Q: What are the two starting sequences?

A: The target, a Leifsonia polyketide cyclase/dehydrase: MATNETVLTIDIGASPERVFATLADLDGYPAWLPRTRTSAGGASSAKGTAYTDASLIGTAQGTVREYEPDRLLVFEQAAAPRRSGGSRLAITIRYELTPIDGGTRVVRRGAVSARGLIGIVRPLAAAAIASENRRTLRVLKEHLEQR

The binder, an antibody Fv with each chain numbered sequentially: VH: QVQLQQSGAELVKPGASVKLSCKASGYDFDDYNMYWVKQRPGQGLEWIGEILPVIGLTNFNEKFKSKATLTVDKSSSTAYMQLSSLTSEDSAVYYCTRDDRLEYWGQGTLVTVSA VL: DIQMTQSPASLSVSVGETVTITCRASENLYKSAAWYQQKQGKSPQLLVYAASNLKDGVPSRFSGSGSGTQYSLKINSLQSEDFGSYYCQHRHDLKITFGGGTKLEIK

This is the structural model for those sequences.
Amino acid sequence: MATNETVLTIDIGASPERVFATLADLDGYPAWLPRTRTSAGGASSAKGTAYTDASLIGTAQGTVREYEPDRLLVFEQAAAPRRSGGSRLAITIRYELTPIDGGTRVVRRGAVSARGLIGIVRPLAAAAIASENRRTLRVLKEHLEQR
Amino acid sequence: QVQLQQSGAELVKPGASVKLSCKASGYDFDDYNMYWVKQRPGQGLEWIGEILPVIGLTNFNEKFKSKATLTVDKSSSTAYMQLSSLTSEDSAVYYCTRDDRLEYWGQGTLVTVSA
Amino acid sequence: DIQMTQSPASLSVSVGETVTITCRASENLYKSAAWYQQKQGKSPQLLVYAASNLKDGVPSRFSGSGSGTQYSLKINSLQSEDFGSYYCQHRHDLKITFGGGTKLEIK
Repeated sequence: MATNETVLTIDIGASPERVFATLADLDGYPAWLPRTRTSAGGASSAKGTAYTDASLIGTAQGTVREYEPDRLLVFEQAAAPRRSGGSRLAITIRYELTPIDGGTRVVRRGAVSARGLIGIVRPLAAAAIASENRRTLRVLKEHLEQR
Repeated sequence: QVQLQQSGAELVKPGASVKLSCKASGYDFDDYNMYWVKQRPGQGLEWIGEILPVIGLTNFNEKFKSKATLTVDKSSSTAYMQLSSLTSEDSAVYYCTRDDRLEYWGQGTLVTVSA
Repeated sequence: DIQMTQSPASLSVSVGETVTITCRASENLYKSAAWYQQKQGKSPQLLVYAASNLKDGVPSRFSGSGSGTQYSLKINSLQSEDFGSYYCQHRHDLKITFGGGTKLEIK
């Protein structure tokens, strides 16, 4: 594991095409990830697409860094968590999709660092982000495994 | 099995405060926001606010920001809502309900404010 | 603030009829709409989330639809156990709003 990297793995009973389409549909996030309002303002998802996130723990501005259909999706975002003491965070979210028997293995790699001069991630902000990361994968699985 | 068990009915006087509880079981309490909803007799549902237990962060409907205080006790997996300065307008059933789709609801707590 | 207008406020129908309840929002909901059933004296129960996803265990005679600012719940071939109140609900900008409700009475 790389320093400052969180790696989460989940197996989802849906095809890589369905998983990728859900993760890449930025304007569709509010429907399946209810605590988060992700918006690309109607823009098509592709490498370089800008988006915003708003949630209880803070706001973020991001871009799609990598976009390889059905296999790889990478977001980079700058976040301002509510309990960060005004610190801004740089967040990289990497989704790696691998076909498996009966579905898709999703590996989510998150990297978080404090932006600015100090480079410190406060423990409460880290705990809130970790909770959101687990929740995202949990809800994604539940959504995609519905009929 | 996810269960949300709410405290019993309250009969209180105007001007008093009341603290309602919602005990959760069957899941990791810290990872799910708890929401509170008001329903006056014969009326619709009204969202009060939410709390993220892992850090105690709250978000309120502005209408209730000065009325309700939300807290958690993580060691007992219990969420609390305190209602202050009670009036007859606060007489209602109060529900707790859990993230991620407001799919799990407590049974409700009836609060009656009567002189 | 997002305003939700749910209609009709009440409806008296016979078993076997088809019912449609509508919910209109003042802003785009991005299909974040949900529908709840509440029977007298009971907690609300989730029927539909994400505009059209039927919760496991909900009879297939219920369906949700809509996009943008307008959403509907349809009940085909109404059954006697379907009477009660129905609410639309959404999340937007960290706020949760319920529609005003529809009381469904069996004629």

Q: What is the site like?

A: The heavy chain faces target arginines R35, R134, R135 and R138, and a hydrophobic patch formed by L56, I57, L124 and A128. The light chain lies mainly along target P30 to R37. All structures and binding effects here are model predictions, so experiments might show something different.

Q: Heavy D100, in CDR-H3, forms salt bridges with target R35, R135 and R138. Would the antibody bind better or worse after D100N?

A: Far worse, by prediction. No reliable complex emerges. Asparagine keeps the size but drops the charge, which this arginine cluster probably requires.

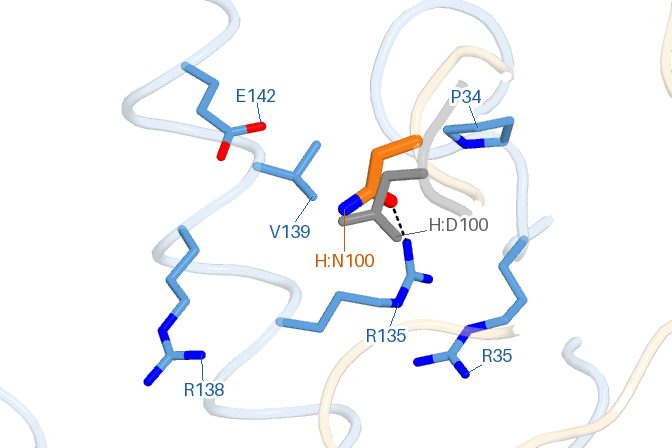
Heavy D100N near target R35, R135 and R138, with the old side chain gray, the new one orange and target residues blue. Throughout, dashed lines are the polar contacts of just the one model drawn; the text follows the consensus of the predictions, so the two can differ.

Q: Heavy L52, in CDR-H2, only grazes target L56, I57 and S131. What's the verdict on L52M?

A: Favourable: predicted binding improves, and this mutant becomes the reference. Methionine packs against target I57, A128 and E132. Its longer, flexible side chain seems to reach surface that leucine cannot.

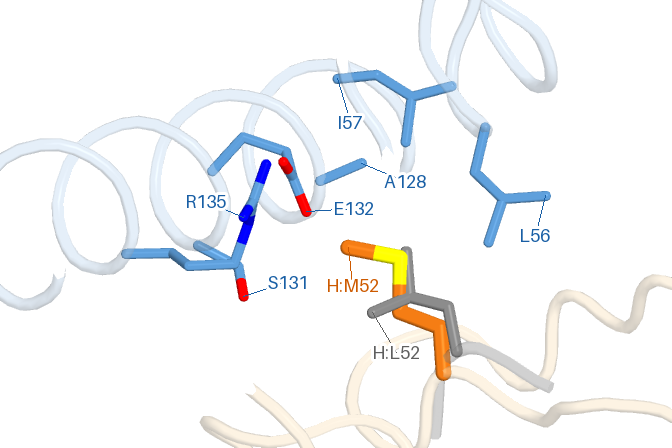
Heavy L52M among target L56, I57, A128 and E132.

Q: In this reference, heavy D100 pairs with target R138 and rests against R135 and V139. Is D100W a neutral change?

A: No, it's predicted to be severely detrimental, with no dependable placement on the target. Tryptophan adds bulk, but it shares asparagine's lack of charge, the likelier common cause.

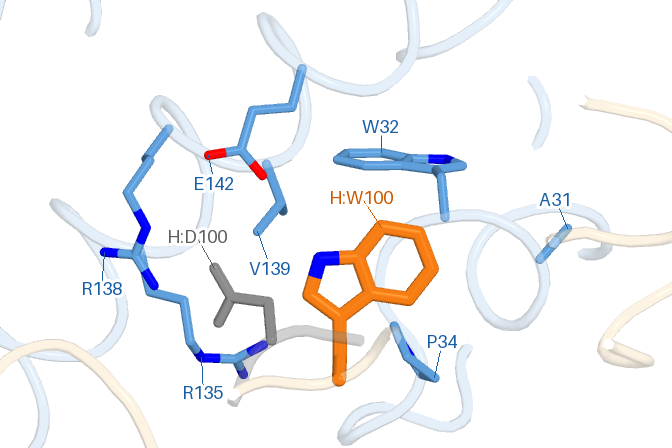
Heavy D100W near target P34, R135, R138 and V139.

Q: Light S32 brushes target P30 and A31, and light D93 forms a salt bridge with target R37. Would S32K/D93N disrupt binding?

A: Yes, modelled binding is badly disrupted, and the pose becomes uncertain. Adding a positive charge and removing a negative one plausibly suits this arginine-rich surface poorly, though neither replacement can be blamed individually.

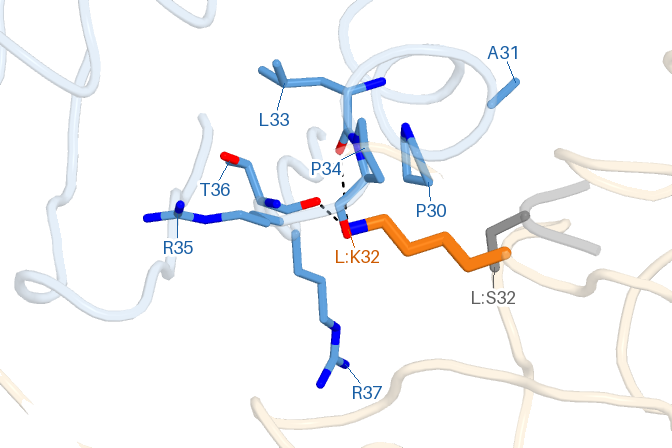
Light S32K beside target P30, A31 and R37.

Q: Heavy I55 sits against target L124 and A128, and heavy R101 pairs with target E142. Judge I55Q/R101T: does binding drop?

A: Yes, it drops steeply in the prediction, leaving no trustworthy arrangement. Glutamine brings a polar group to a hydrophobic patch and threonine cannot make the salt bridge, so either could be responsible.

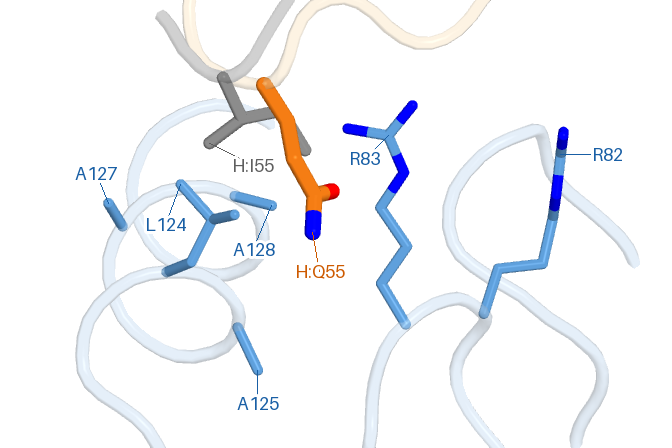
Heavy I55Q near target R83, L124 and A128.

Q: Heavy T58 only skims target L56 and R82. Is binding gained or reduced with T58Q?

A: Neither; it's predicted to be about the same, and the reference stays. Glutamine makes no lasting target contact, suggesting that this side chain contributes little.

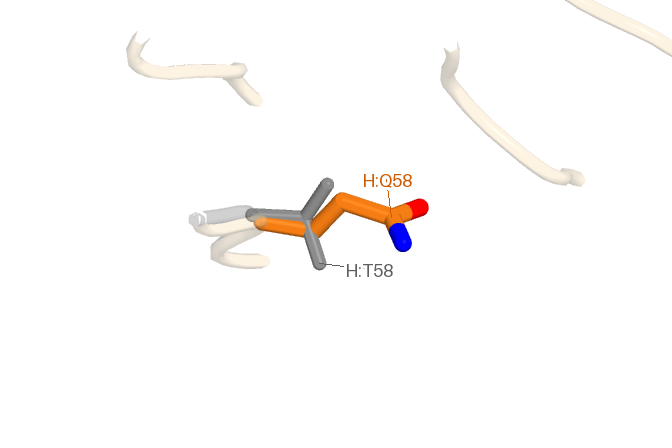
Heavy T58Q, with no target residue close enough to draw.

Q: Heavy D31, in CDR-H1, has a salt bridge to target R134 and a backbone hydrogen bond to R138. Better or worse after D31L?

A: Worse, according to the model. Leucine packs against R134, but both polar links disappear, and neighbouring heavy Y32 loses its hold on target R138. A few new contacts form nearby, apparently without making up for the lost charge pairing.

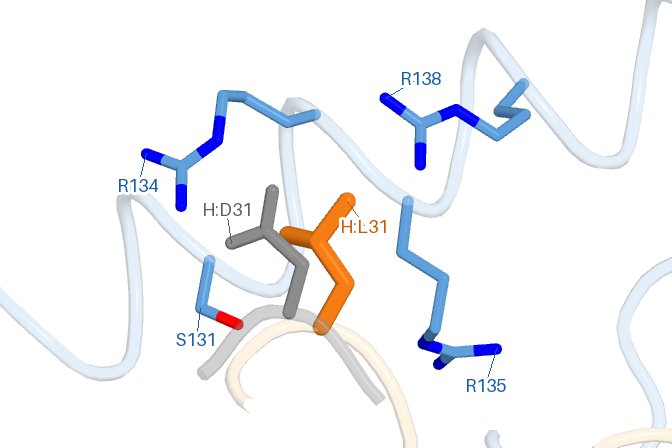
Heavy D31L beside target S131, R134 and R138.

Q: Heavy D30 and V54 both lightly touch target S131, and V54 also grazes target A127. What's the verdict on D30S/V54G?

A: Strongly unfavourable, with much weaker computed binding. Neither new residue holds a target contact, and heavy M52 loses its packing on target A128 and E132. Such faint original contacts hardly explain the size of the loss; glycine may loosen CDR-H2, or the missing negative charge may matter.

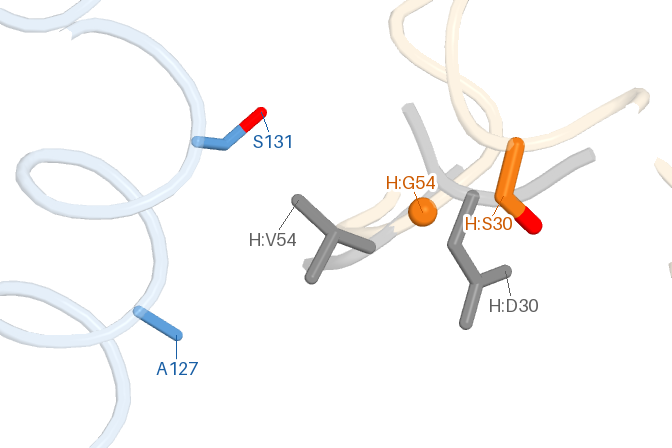
Heavy D30S/V54G near target A127 and S131.

Q: Heavy V54 lies at the edge of the interface, while heavy L57 nestles against target L56, I57 and R82. Is V54W/L57E neutral?

A: No, it's expected to be highly detrimental, and the antibody finds no convincing pose. Glutamate may be costly beside the target's leucine and isoleucine, even with an arginine nearby, and tryptophan may crowd the target helix. The two effects cannot be separated.

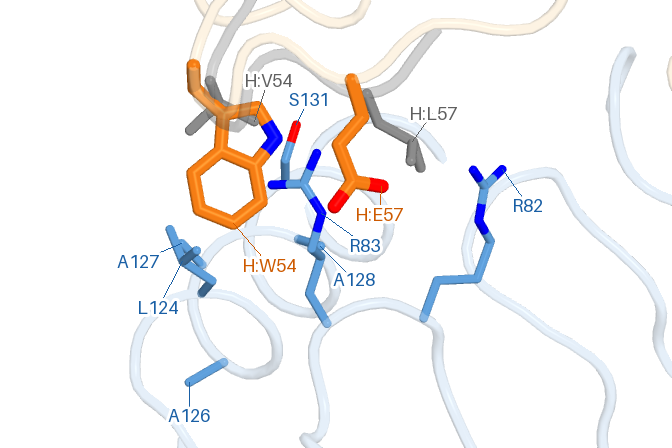
Heavy V54W/L57E, laid onto the reference pose, near target R82, R83, A127 and S131.

Q: Heavy N33 packs against target R35 and hydrogen bonds to it. Would N33K disrupt binding?

A: Yes, severely in the prediction, with no well-defined complex. Lysine would put a longer, positively charged side chain beside that arginine, so repulsion or crowding is likely.

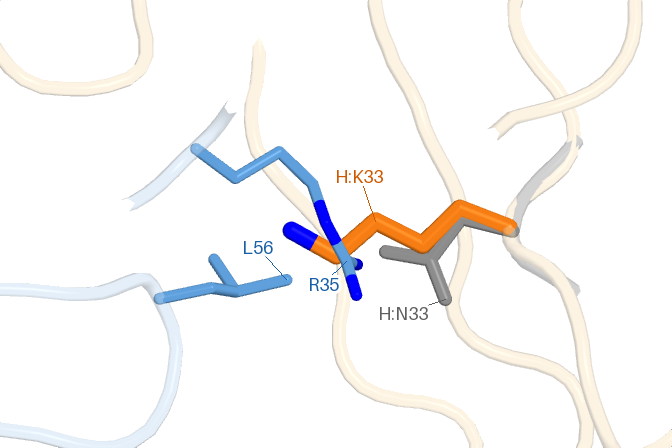
Heavy N33K, laid onto the reference pose, beside target R35 and L56.

Q: Heavy I55 contacts target L124 and A128, with a backbone bond to R83. Light Y30 leans on target P30 and hydrogen bonds to R37. Judge heavy I55V/light Y30R: does binding drop?

A: No, predicted binding climbs, and this is the new reference. Valine keeps isoleucine's contacts and adds target A127, while heavy T58 gains a backbone bond to target R82. Light R30 forms a salt bridge with target D27 and hydrogen bonds to the backbone of D27 and T38. That acidic partner may offset the like charge of nearby target R37, although either replacement could account for the gain.

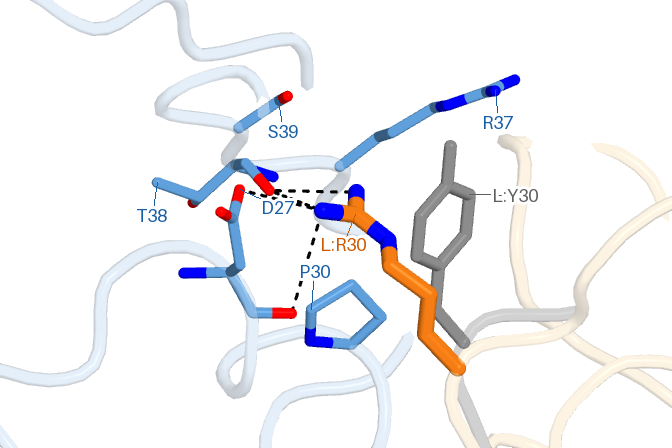
Light Y30R among target D27, P30, R37 and T38.

Q: Light I96, in CDR-L3, makes no persistent target contact. Is binding gained or reduced with I96L?

A: Neither; computed binding is essentially unchanged, so the replacement isn't kept. Leucine also stays clear of the target, and such a conservative swap probably disturbs little.

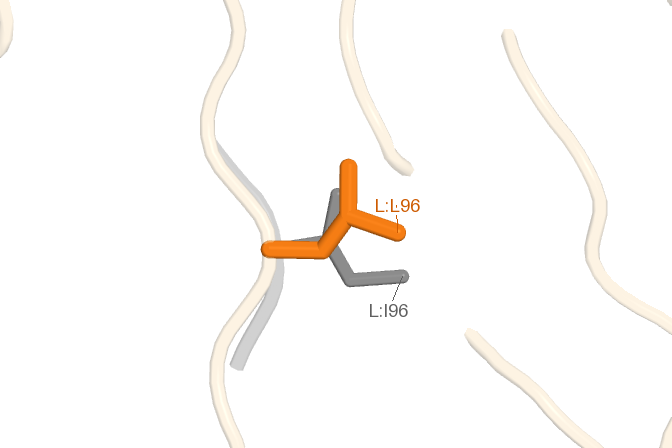
Light I96L, with no target residue within drawing range.

Q: Heavy Y35 just reaches target R35, and heavy M52 packs against target L56, I57, A128 and E132. Better or worse after Y35W/M52W?

A: Worse, the model suggests. Heavy W35 has no stable target contact, and W52 trades target E132 for S131. The backbone bonds from heavy V55 and T58 to target R83 and R82 vanish. Extra bulk may displace CDR-H2, though which tryptophan is responsible is unclear.

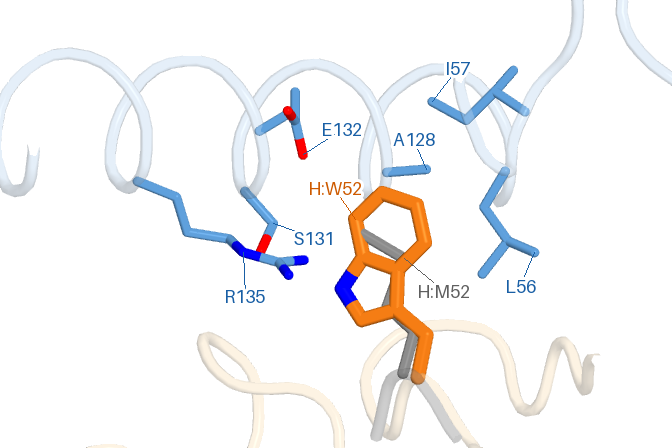
Heavy M52W among target L56, I57, A128 and S131.

Q: The reference still has heavy Y35 at the fringe of target R35, and light H92 rests on target P30 and R37. What's the verdict on heavy Y35D/light H92Y?

A: Favourable: modelled binding improves, making this the reference. Light Y92 keeps histidine's partners, and heavy D35 has no steady contact of its own. Heavy D100 regains its salt bridge with target R35, and heavy R101 bonds to the backbone of target W32, while light D93 loses target R37. Added negative charge may help CDR-H3 settle against the arginines, or tyrosine may pack better; neither is isolated.

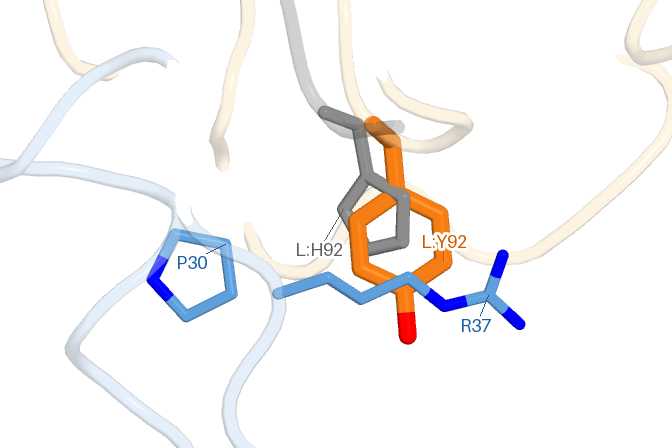
Light H92Y against target P30 and R37.

Q: Which design is best overall?

A: That mutant, carrying heavy Y35D/L52M/I55V and light Y30R/H92Y. It is predicted to bind far better than the start, with a confidently modelled interface.

Its sequence: VH: QVQLQQSGAELVKPGASVKLSCKASGYDFDDYNMDWVKQRPGQGLEWIGEIMPVVGLTNFNEKFKSKATLTVDKSSSTAYMQLSSLTSEDSAVYYCTRDDRLEYWGQGTLVTVSA VL: DIQMTQSPASLSVSVGETVTITCRASENLRKSAAWYQQKQGKSPQLLVYAASNLKDGVPSRFSGSGSGTQYSLKINSLQSEDFGSYYCQHRYDLKITFGGGTKLEIK

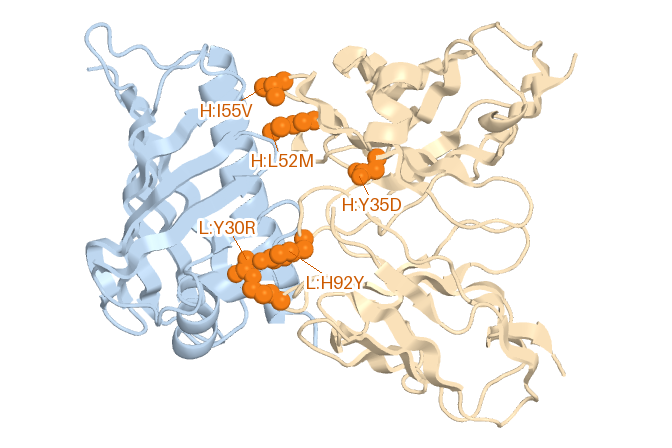
The whole final complex, with the target pale blue, the antibody pale orange and the side chains that differ from the start as orange spheres.

Q: What does this target want from a binder?

A: The predictions favour acidic side chains facing its arginines: above all heavy D100 at target R35, R135 and R138, then heavy D31 at R134. Heavy E50 and D99 also pair with target R35, though neither is varied. The hydrophobic patch appears to suit moderately sized nonpolar residues, namely methionine at heavy 52, valine at 55 and leucine at 57. On the light chain, the best design offers arginine 30 to target D27 and tyrosine 92 to target P30 and R37, each introduced alongside another replacement.

The predictions argue against removing the charge at heavy 31 or 100 and against lysine at heavy 33. Less certainly, since the evidence comes from paired replacements, they disfavour tryptophan at heavy 52 or 54, glycine at 54, polar residues at 55 or 57, and light S32K/D93N.